# Shaping a minibinder against a Bacillus HeH/LEM domain-containing protein

Target, possibly one domain of the full protein: MKITNGSKTIDVTEKAYRVVYAPFGFKRVEDTGEAVQEAAVPVDLFDMTKEQLNKVNKSDIIAFLEQQGFEFDSSAKKEDLIKVVLGEE

Starting binder, 92 residues: SKKEKRRKVRRDLFKMARGFRKELIDVVLSGASLKEYLKSKERLKREAVKKIKKIAEKYGLSKKEEEKLIKKMVKYVDEMFEIGMPSYLRNQ

A model of the two together, with the target as the first chain:
Amino acid sequence: MKITNGSKTIDVTEKAYRVVYAPFGFKRVEDTGEAVQEAAVPVDLFDMTKEQLNKVNKSDIIAFLEQQGFEFDSSAKKEDLIKVVLGEE
Amino acid sequence: SKKEKRRKVRRDLFKMARGFRKELIDVVLSGASLKEYLKSKERLKREAVKKIKKIAEKYGLSKKEEEKLIKKMVKYVDEMFEIGMPSYLRNQ
């Protein structure tokens, strides 16, 4: 797939985009050559308390952890995902 | 506390991993050859060892904990360079 940071366009796998490049502001390029607008990236969750993280949607916690590039169980319960963010797991 | 120390270590590791991804991206955007790409991977593995030794000293980690983190981060660099390899290098 083609991705761009606005200056250069490179061809990578979807896994490369999701894990490596997307956290650094790369966007997918449609076949029309236009960059795709994506949902806003969550704030740095490492600064949140457990109570604040409980108020964050599970999908946003998953997106944050994917941006960090480490493997984790994306099917885990939200409580377990919060433990990963807090470093308790 | 032990929990706070573990959180700080994990945060430092995530920052390190993010920094390595940035360096991979910089290498790719510079138009690196496959040889240069692989050389950068080995350089970052050596950097991971140095940085984890500093983390181990900073937080008082045991030699066992240090070696475990080194193995984990070295593996991470290897996997990240394989996953993140752009198509122009895969066809060489």
């Amino acid at each position: 797939m083609k991705i761009t940071n606005g200056s250069k366009t490179i061809d990578v796998t979807e896994k490369a985009y999701r894990v490596v490049y997307a956290p650094f502001g790369f966007k997918r390029v449609e076949d029309t050559g236009e960059a795709v607008q994506e949902a806003a990236v969550p704030v740095d969750l490492f600064d949140m308390t457990k109570e604040q993280l409980n108020k964050v949607n599970k999908s946003d916690i998953i997106a944050f952890l994917e941006q960090q590039g480490f493997e984790f169980d994306s099917s885990a319960k939200k409580e377990d995902l919060i433990k990963v963010v807090l470093g308790e797991e | 506390s032990k929990k706070e120390k573990r959180r700080k270590v994990r945060r430092d590791l995530f920052k390190m991993a993010r920094g390595f991804r940035k360096e991979l991206i910089d290498v790719v955007l510079s138009g690196a050859s496959l040889k240069e790409y692989l050389k950068s991977k080995e350089r970052l593995k050596r950097e991971a060892v140095k940085k984890i030794k500093k983390i181990a000293e900073k937080y008082g980690l045991s030699k066992k904990e240090e070696e475990k983190l080194i193995k984990k981060m070295v593996k991470y660099v290897d996997e990240m360079f394989e996953i993140g390899m752009p198509s122009y290098l895969r066809n060489q």

The site combined the target's nonpolar Val20, Phe24, Phe26, Phe46 and Phe70 with polar groups at Asp11, Gln67 and Gln68. The binder met it mainly through helices 1 and 3. All structures and binding outcomes here were computed, and none came from measurement. Each trial changed the binder and was compared with the parent sequence, the best design up to that point.

## Trial 1

Changing arginine 10 to methionine, tyrosine 76 to serine and glutamate 79 to asparagine was expected to enhance affinity greatly. In helix 3, Ser76 hydrogen-bonded to the target's Gln68 backbone, where tyrosine had only grazed the surface. Asn79 replaced a disengaged glutamate and bonded to target Glu71 and the Gly69 backbone. In helix 1, Met10 traded target Val84 and Glu89 for Gly87. Short polar side chains probably suited the exposed backbone, though no change was tested alone. This became the parent sequence.

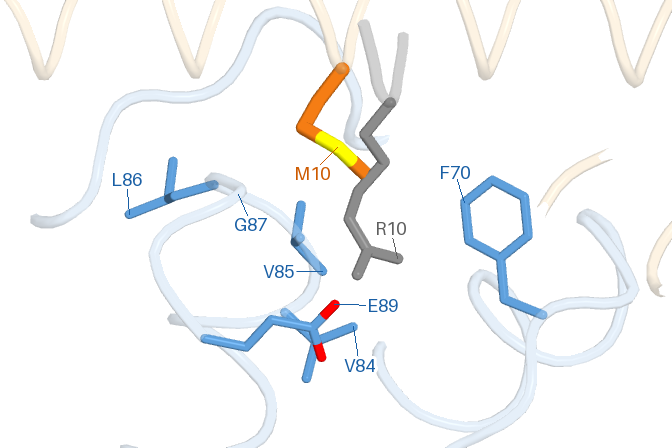
Arginine 10 (gray) to methionine (orange), with target Phe70, Val84, Gly87 and Glu89 in blue. These views use one predicted model apiece and draw its polar contacts as dashes; the text counts only contacts that most of the models share.

## Trial 2

Lysine 3 to glutamate, arginine 7 to tyrosine and glycine 84 to leucine were together predicted to be strongly deleterious. Arg7 in helix 1 had bonded to the target's Met48 backbone and rested against Leu86, whereas tyrosine only brushed them. Glu3 made no lasting contact. Leu84 added packing against target Val20 and Tyr21, but may have crowded a close backbone approach.

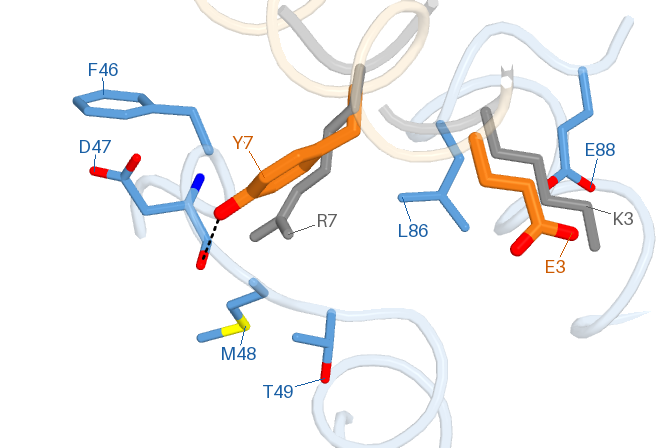
Arginine 7 to tyrosine and lysine 3 to glutamate, near target Met48, Leu86 and Glu88.

## Trial 3

A large reduction in affinity was expected from phenylalanine 14 to isoleucine, asparagine 79 to glutamate and serine 87 to aspartate. Phe14 in helix 1 had nestled among target Phe46, Phe64, Gln68, Phe70 and Val85; isoleucine reached only Phe46 and Gln68. Glu79 lost asparagine's hydrogen bonds, and Asp87 put negative charge beside target Asp11. Any of these could have contributed.

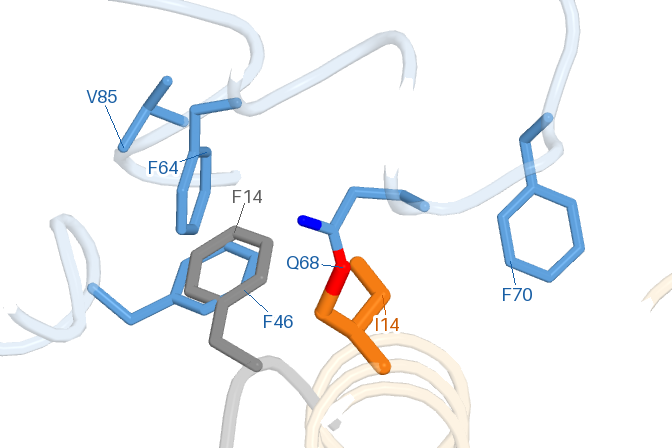
Phenylalanine 14 to isoleucine, among target Phe46, Phe64, Gln68, Phe70 and Val85.

## Trial 4

Combining phenylalanine 14 to isoleucine, glutamate 57 to lysine and tyrosine 59 to phenylalanine was predicted to be highly deleterious. Ile14 lost touch with target Gln68 and Val85. Since the other changes lay in helix 2, off the interface, the likeliest cause was a smaller side chain underfilling this largely aromatic pocket.

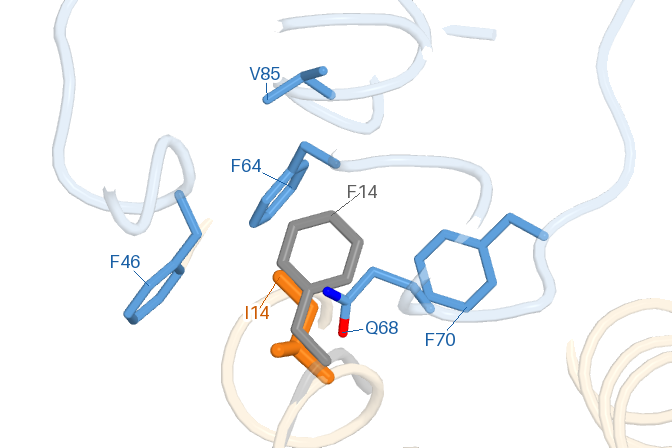
Phenylalanine 14 to isoleucine, with target Phe46, Phe64, Gln68, Phe70 and Val85.

## Trial 5

Glycine 19 to aspartate with glutamate 65 to tyrosine was predicted to be beneficial. Neither original residue had steadily contacted the target, and afterwards Tyr65 merely skimmed target Gly87. Binder Met10 gained packing against target Phe70, but the contacts offered no clear explanation. Both changes entered the parent sequence.

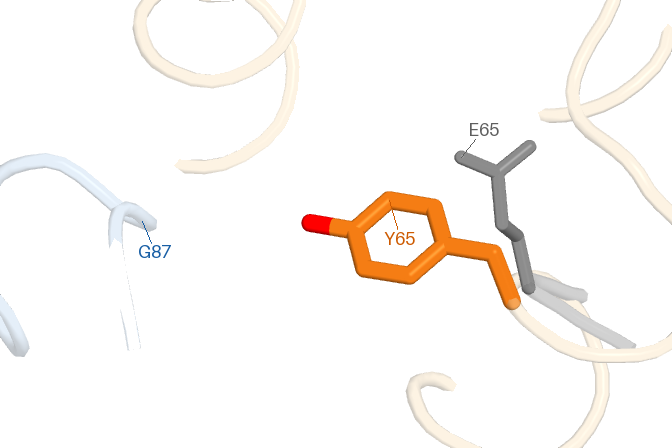
Glutamate 65 to tyrosine, near target Gly87.

## Trial 6

Phenylalanine 14 to tyrosine, arginine 21 to lysine and asparagine 79 to glutamine were expected to reduce affinity. Tyr14 exchanged packing against target Val85 for a bond to its backbone, while Lys21 kept arginine's bond to target Gln67. Gln79 lost the bonds to target Gly69 and Glu71, and neighbouring binder Met80 lost its packing. The longer amide may have unsettled this part of helix 3.

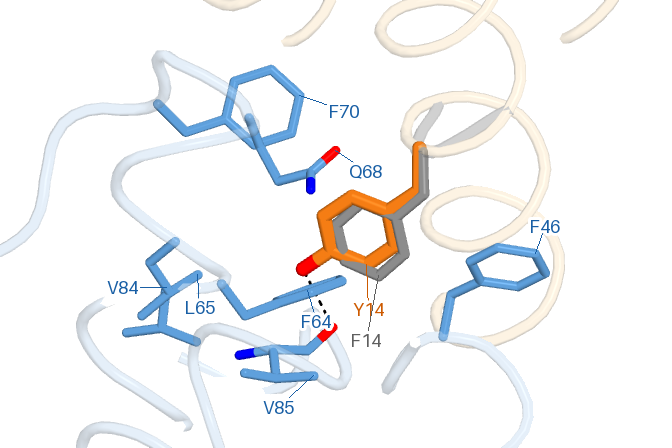
Phenylalanine 14 to tyrosine, among target Phe46, Phe64, Phe70 and Val85.

## Trial 7

The pairing of arginine 43 to glutamine and serine 76 to tyrosine was predicted to be strongly deleterious. Position 43 lay off the interface. Tyr76 still leaned on target Gly69 and Phe70 but lacked serine's bond to Gln68, and several helix 1 contacts disappeared. The ring was plausibly too bulky for this spot.

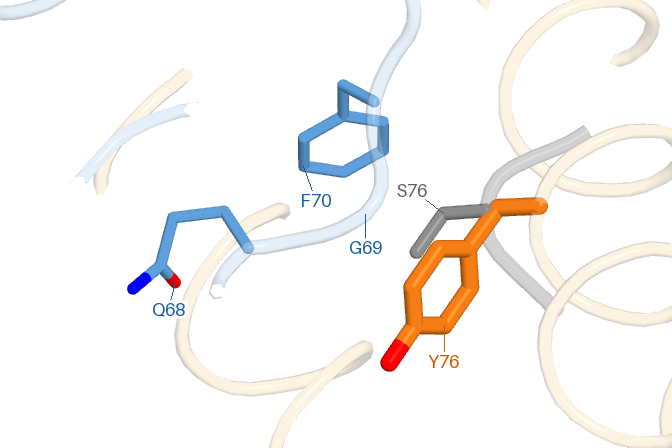
Serine 76 to tyrosine, beside target Gln68, Gly69 and Phe70.

## Trial 8

Enhanced affinity was expected from lysine 54 to arginine with methionine 80 to isoleucine. Position 54 stayed clear of the target. Met80 in helix 3 had touched target Val19, Gln67 and Gly69, whereas isoleucine settled against Gln68 and Gly69. Binder Ala17, Arg21 and Asn79 also gained packing, suggesting that the compact, branched side chain helped both helices seat. The parent sequence took both changes.

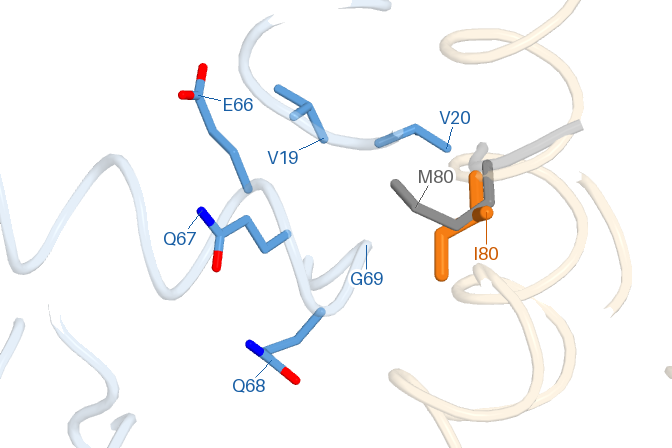
Methionine 80 to isoleucine, near target Val19, Gln67, Gln68 and Gly69.

## Trial 9

Methionine 10 to lysine with serine 76 to tyrosine was expected to reduce affinity sharply. Lys10 gave up methionine's packing against target Phe70 and Gly87, and Tyr76 again lacked the bond to target Gln68. Charge beside a nonpolar patch may have compounded the bulk at position 76.

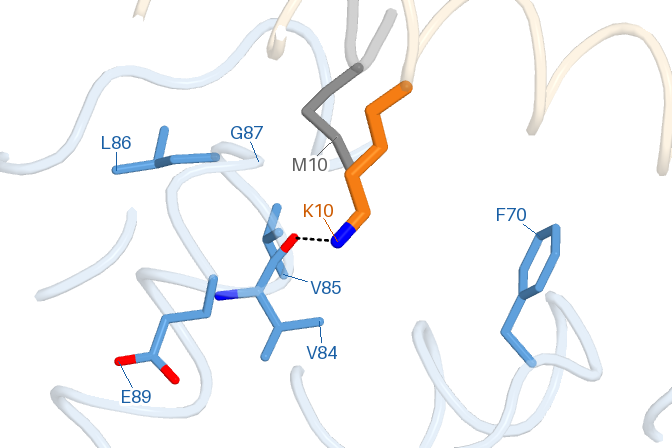
Methionine 10 to lysine, near target Phe70, Val84, Gly87 and Glu89.

## Trial 10

A strongly deleterious effect was predicted for lysine 22 to proline, lysine 72 to methionine and serine 76 to tyrosine. Pro22 still touched target Phe24, but proline lacks a backbone amide hydrogen and may have strained helix 1. Met72 kept contact with target Phe70 while forfeiting the salt bridge to Glu89, and Tyr76 lost serine's hydrogen bond.

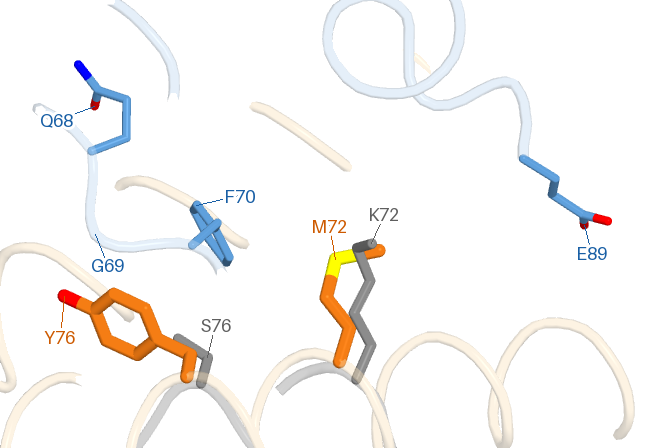
Serine 76 to tyrosine and lysine 72 to methionine, with target Gln68, Gly69, Phe70 and Glu89.

## Trial 11

Arginine 6 to glutamate with arginine 18 to phenylalanine was predicted to be neutral. Glu6 lost the bond to the target's Gly87 backbone, while Phe18 lay against target Phe24 as arginine had. Both helix 1 positions seemed tolerant, and the parent sequence was kept.

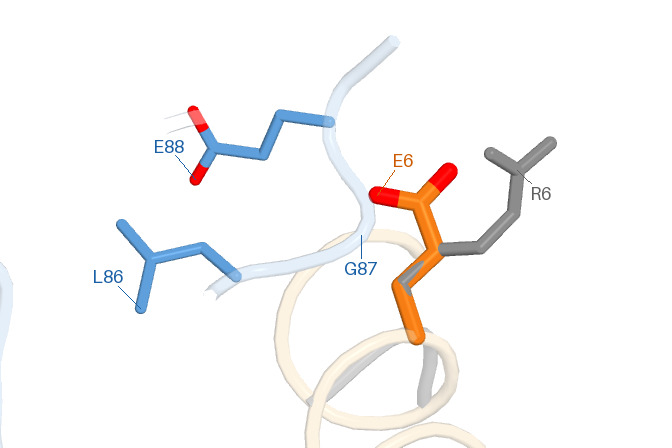
Arginine 6 to glutamate, near target Leu86, Gly87 and Glu88.

## Trial 12

Lysine 3 to glutamate, serine 76 to tryptophan and glycine 84 to alanine were expected to reduce affinity greatly. Glu3 brought like charge near target Glu88. Trp76 preserved the bond to target Gln68, and Ala84 added packing against target Val20 and Tyr21, yet several helix 1 contacts shifted. Repulsion, or crowding where small residues had sat, could have outweighed the added packing.

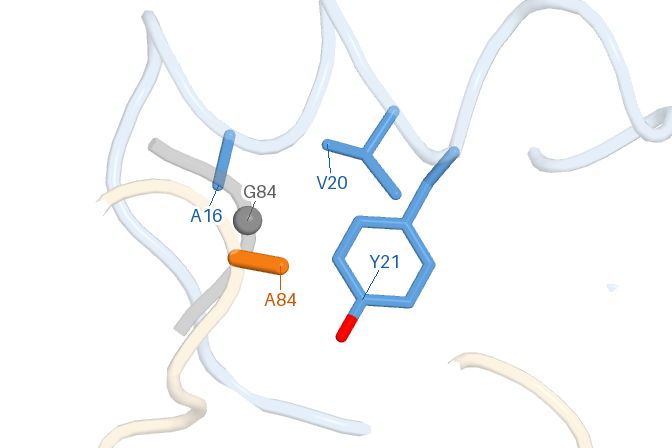
Glycine 84 to alanine, beside target Ala16, Val20 and Tyr21.

## Trial 13

Changing arginine 21 to histidine and isoleucine 83 to leucine was predicted to be highly deleterious. Arg21 had stretched from helix 1 across target Val20 and Phe24 to bond with the Gln67 backbone; histidine retained only Phe24. Leu83 extended its packing from target Lys15 and Val19 to include Ala16 and Val20, so the lost reach at position 21 seemed the likelier cause.

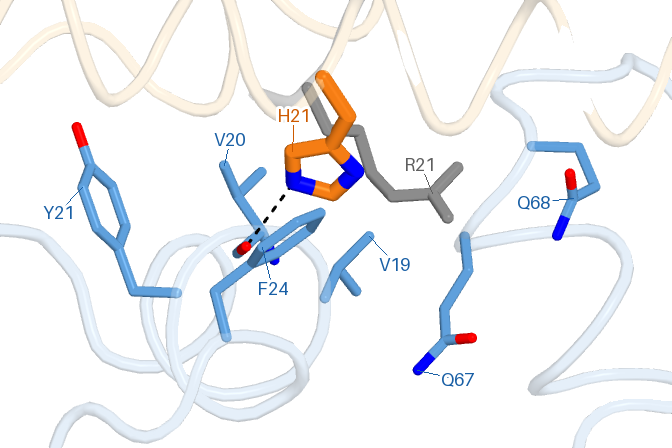
Arginine 21 to histidine, with target Val20, Phe24 and Gln67.

## Trial 14

Much lower affinity was expected from aspartate 12 to glutamate with serine 76 to tryptophan. Neither acid at position 12 engaged the target. Trp76 kept the bond to target Gln68 but left Gly69, and binder Arg6, Arg11 and Phe14 lost contacts. The hydrogen bond alone therefore seemed insufficient, and small size probably mattered too.

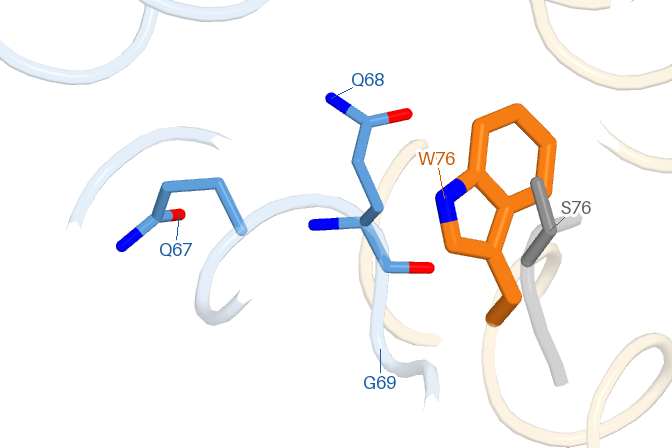
Serine 76 to tryptophan, beside target Gln67, Gln68 and Gly69.

## Trial 15

For arginine 18 to tryptophan with lysine 68 to methionine, the predicted effect was neutral. Trp18 maintained contact with target Phe24, which apparently accepted either a ring or arginine's long chain. Met68 shed only a glancing contact with target Glu89. Neither change was carried forward.

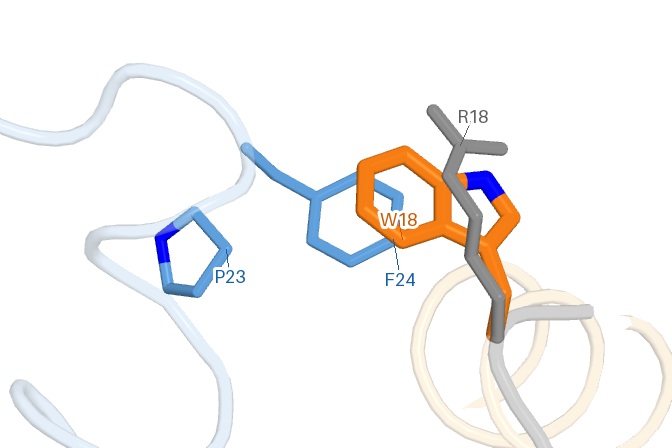
Arginine 18 to tryptophan, near target Pro23 and Phe24.

## Trial 16

Serine 76 to leucine with serine 87 to arginine was predicted to be strongly deleterious. Leu76 added bulk and lost the bond to target Gln68, while binder Ala17 and Arg21 lost packing. In helix 4, Arg87 kept the backbone pairing with target Asp11 but replaced serine's other hydrogen bonds with a salt bridge. Either enlargement may have spoiled a close fit.

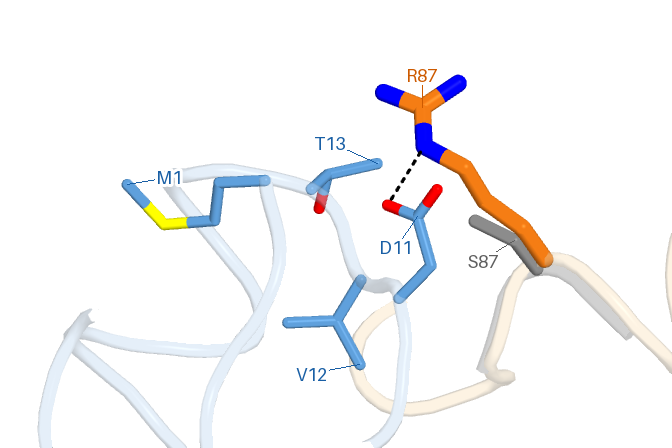
Serine 87 to arginine, near target Asp11, Val12 and Thr13.

## The final design and what the target wants

The best design came from trial 8 and was expected to have far higher affinity than the start. It carried Met10, Ser76 and Asn79 from trial 1, Asp19 and Tyr65 from trial 5, and Arg54 and Ile80 from trial 8.

Final sequence: SKKEKRRKVMRDLFKMARDFRKELIDVVLSGASLKEYLKSKERLKREAVKKIKRIAEKYGLSKKYEEKLIKKMVKSVDNIFEIGMPSYLRNQ

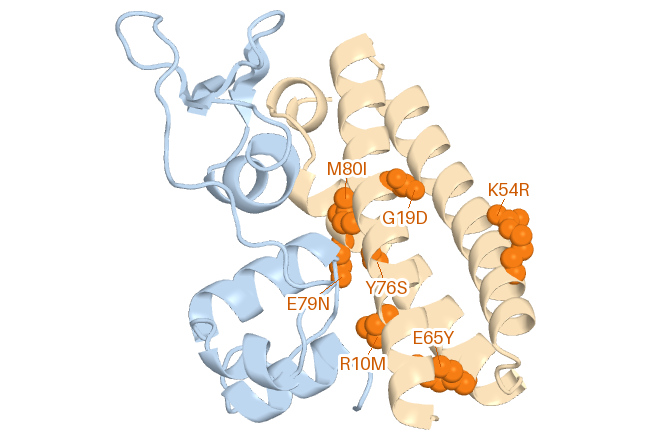
The final complex, with the target pale blue, the binder pale orange and side chains that differ from the start as orange spheres.

On binder helix 1, the predictions favored phenylalanine at 14 for the target's Phe46, Phe64 and Phe70 pocket, methionine at 10 beside it, and long arginines at 7 and 21 to reach target backbone. Binder Ile25 and Leu29 covered the nonpolar patch around target Phe26 but were never varied, while positions 6 and 18 tolerated the replacements tried.

Along target Gln68 to Glu71, the predictions favored compact binder residues: serine at 76, asparagine at 79 and isoleucine at 80. Binder Lys72 supplied a salt bridge to target Glu89, and the small Gly84 and Ser87 bonded to target Tyr21 and Asp11, respectively.

The predictions disfavored designs with bulk at binder positions 76 or 84, longer side chains at 79, replacements for Phe14 or Arg21, proline within helix 1, or acids facing target Asp11 and Glu88. Because changes always came in groups, each preference remained an inference, with the case for a small residue at 76 recurring most often.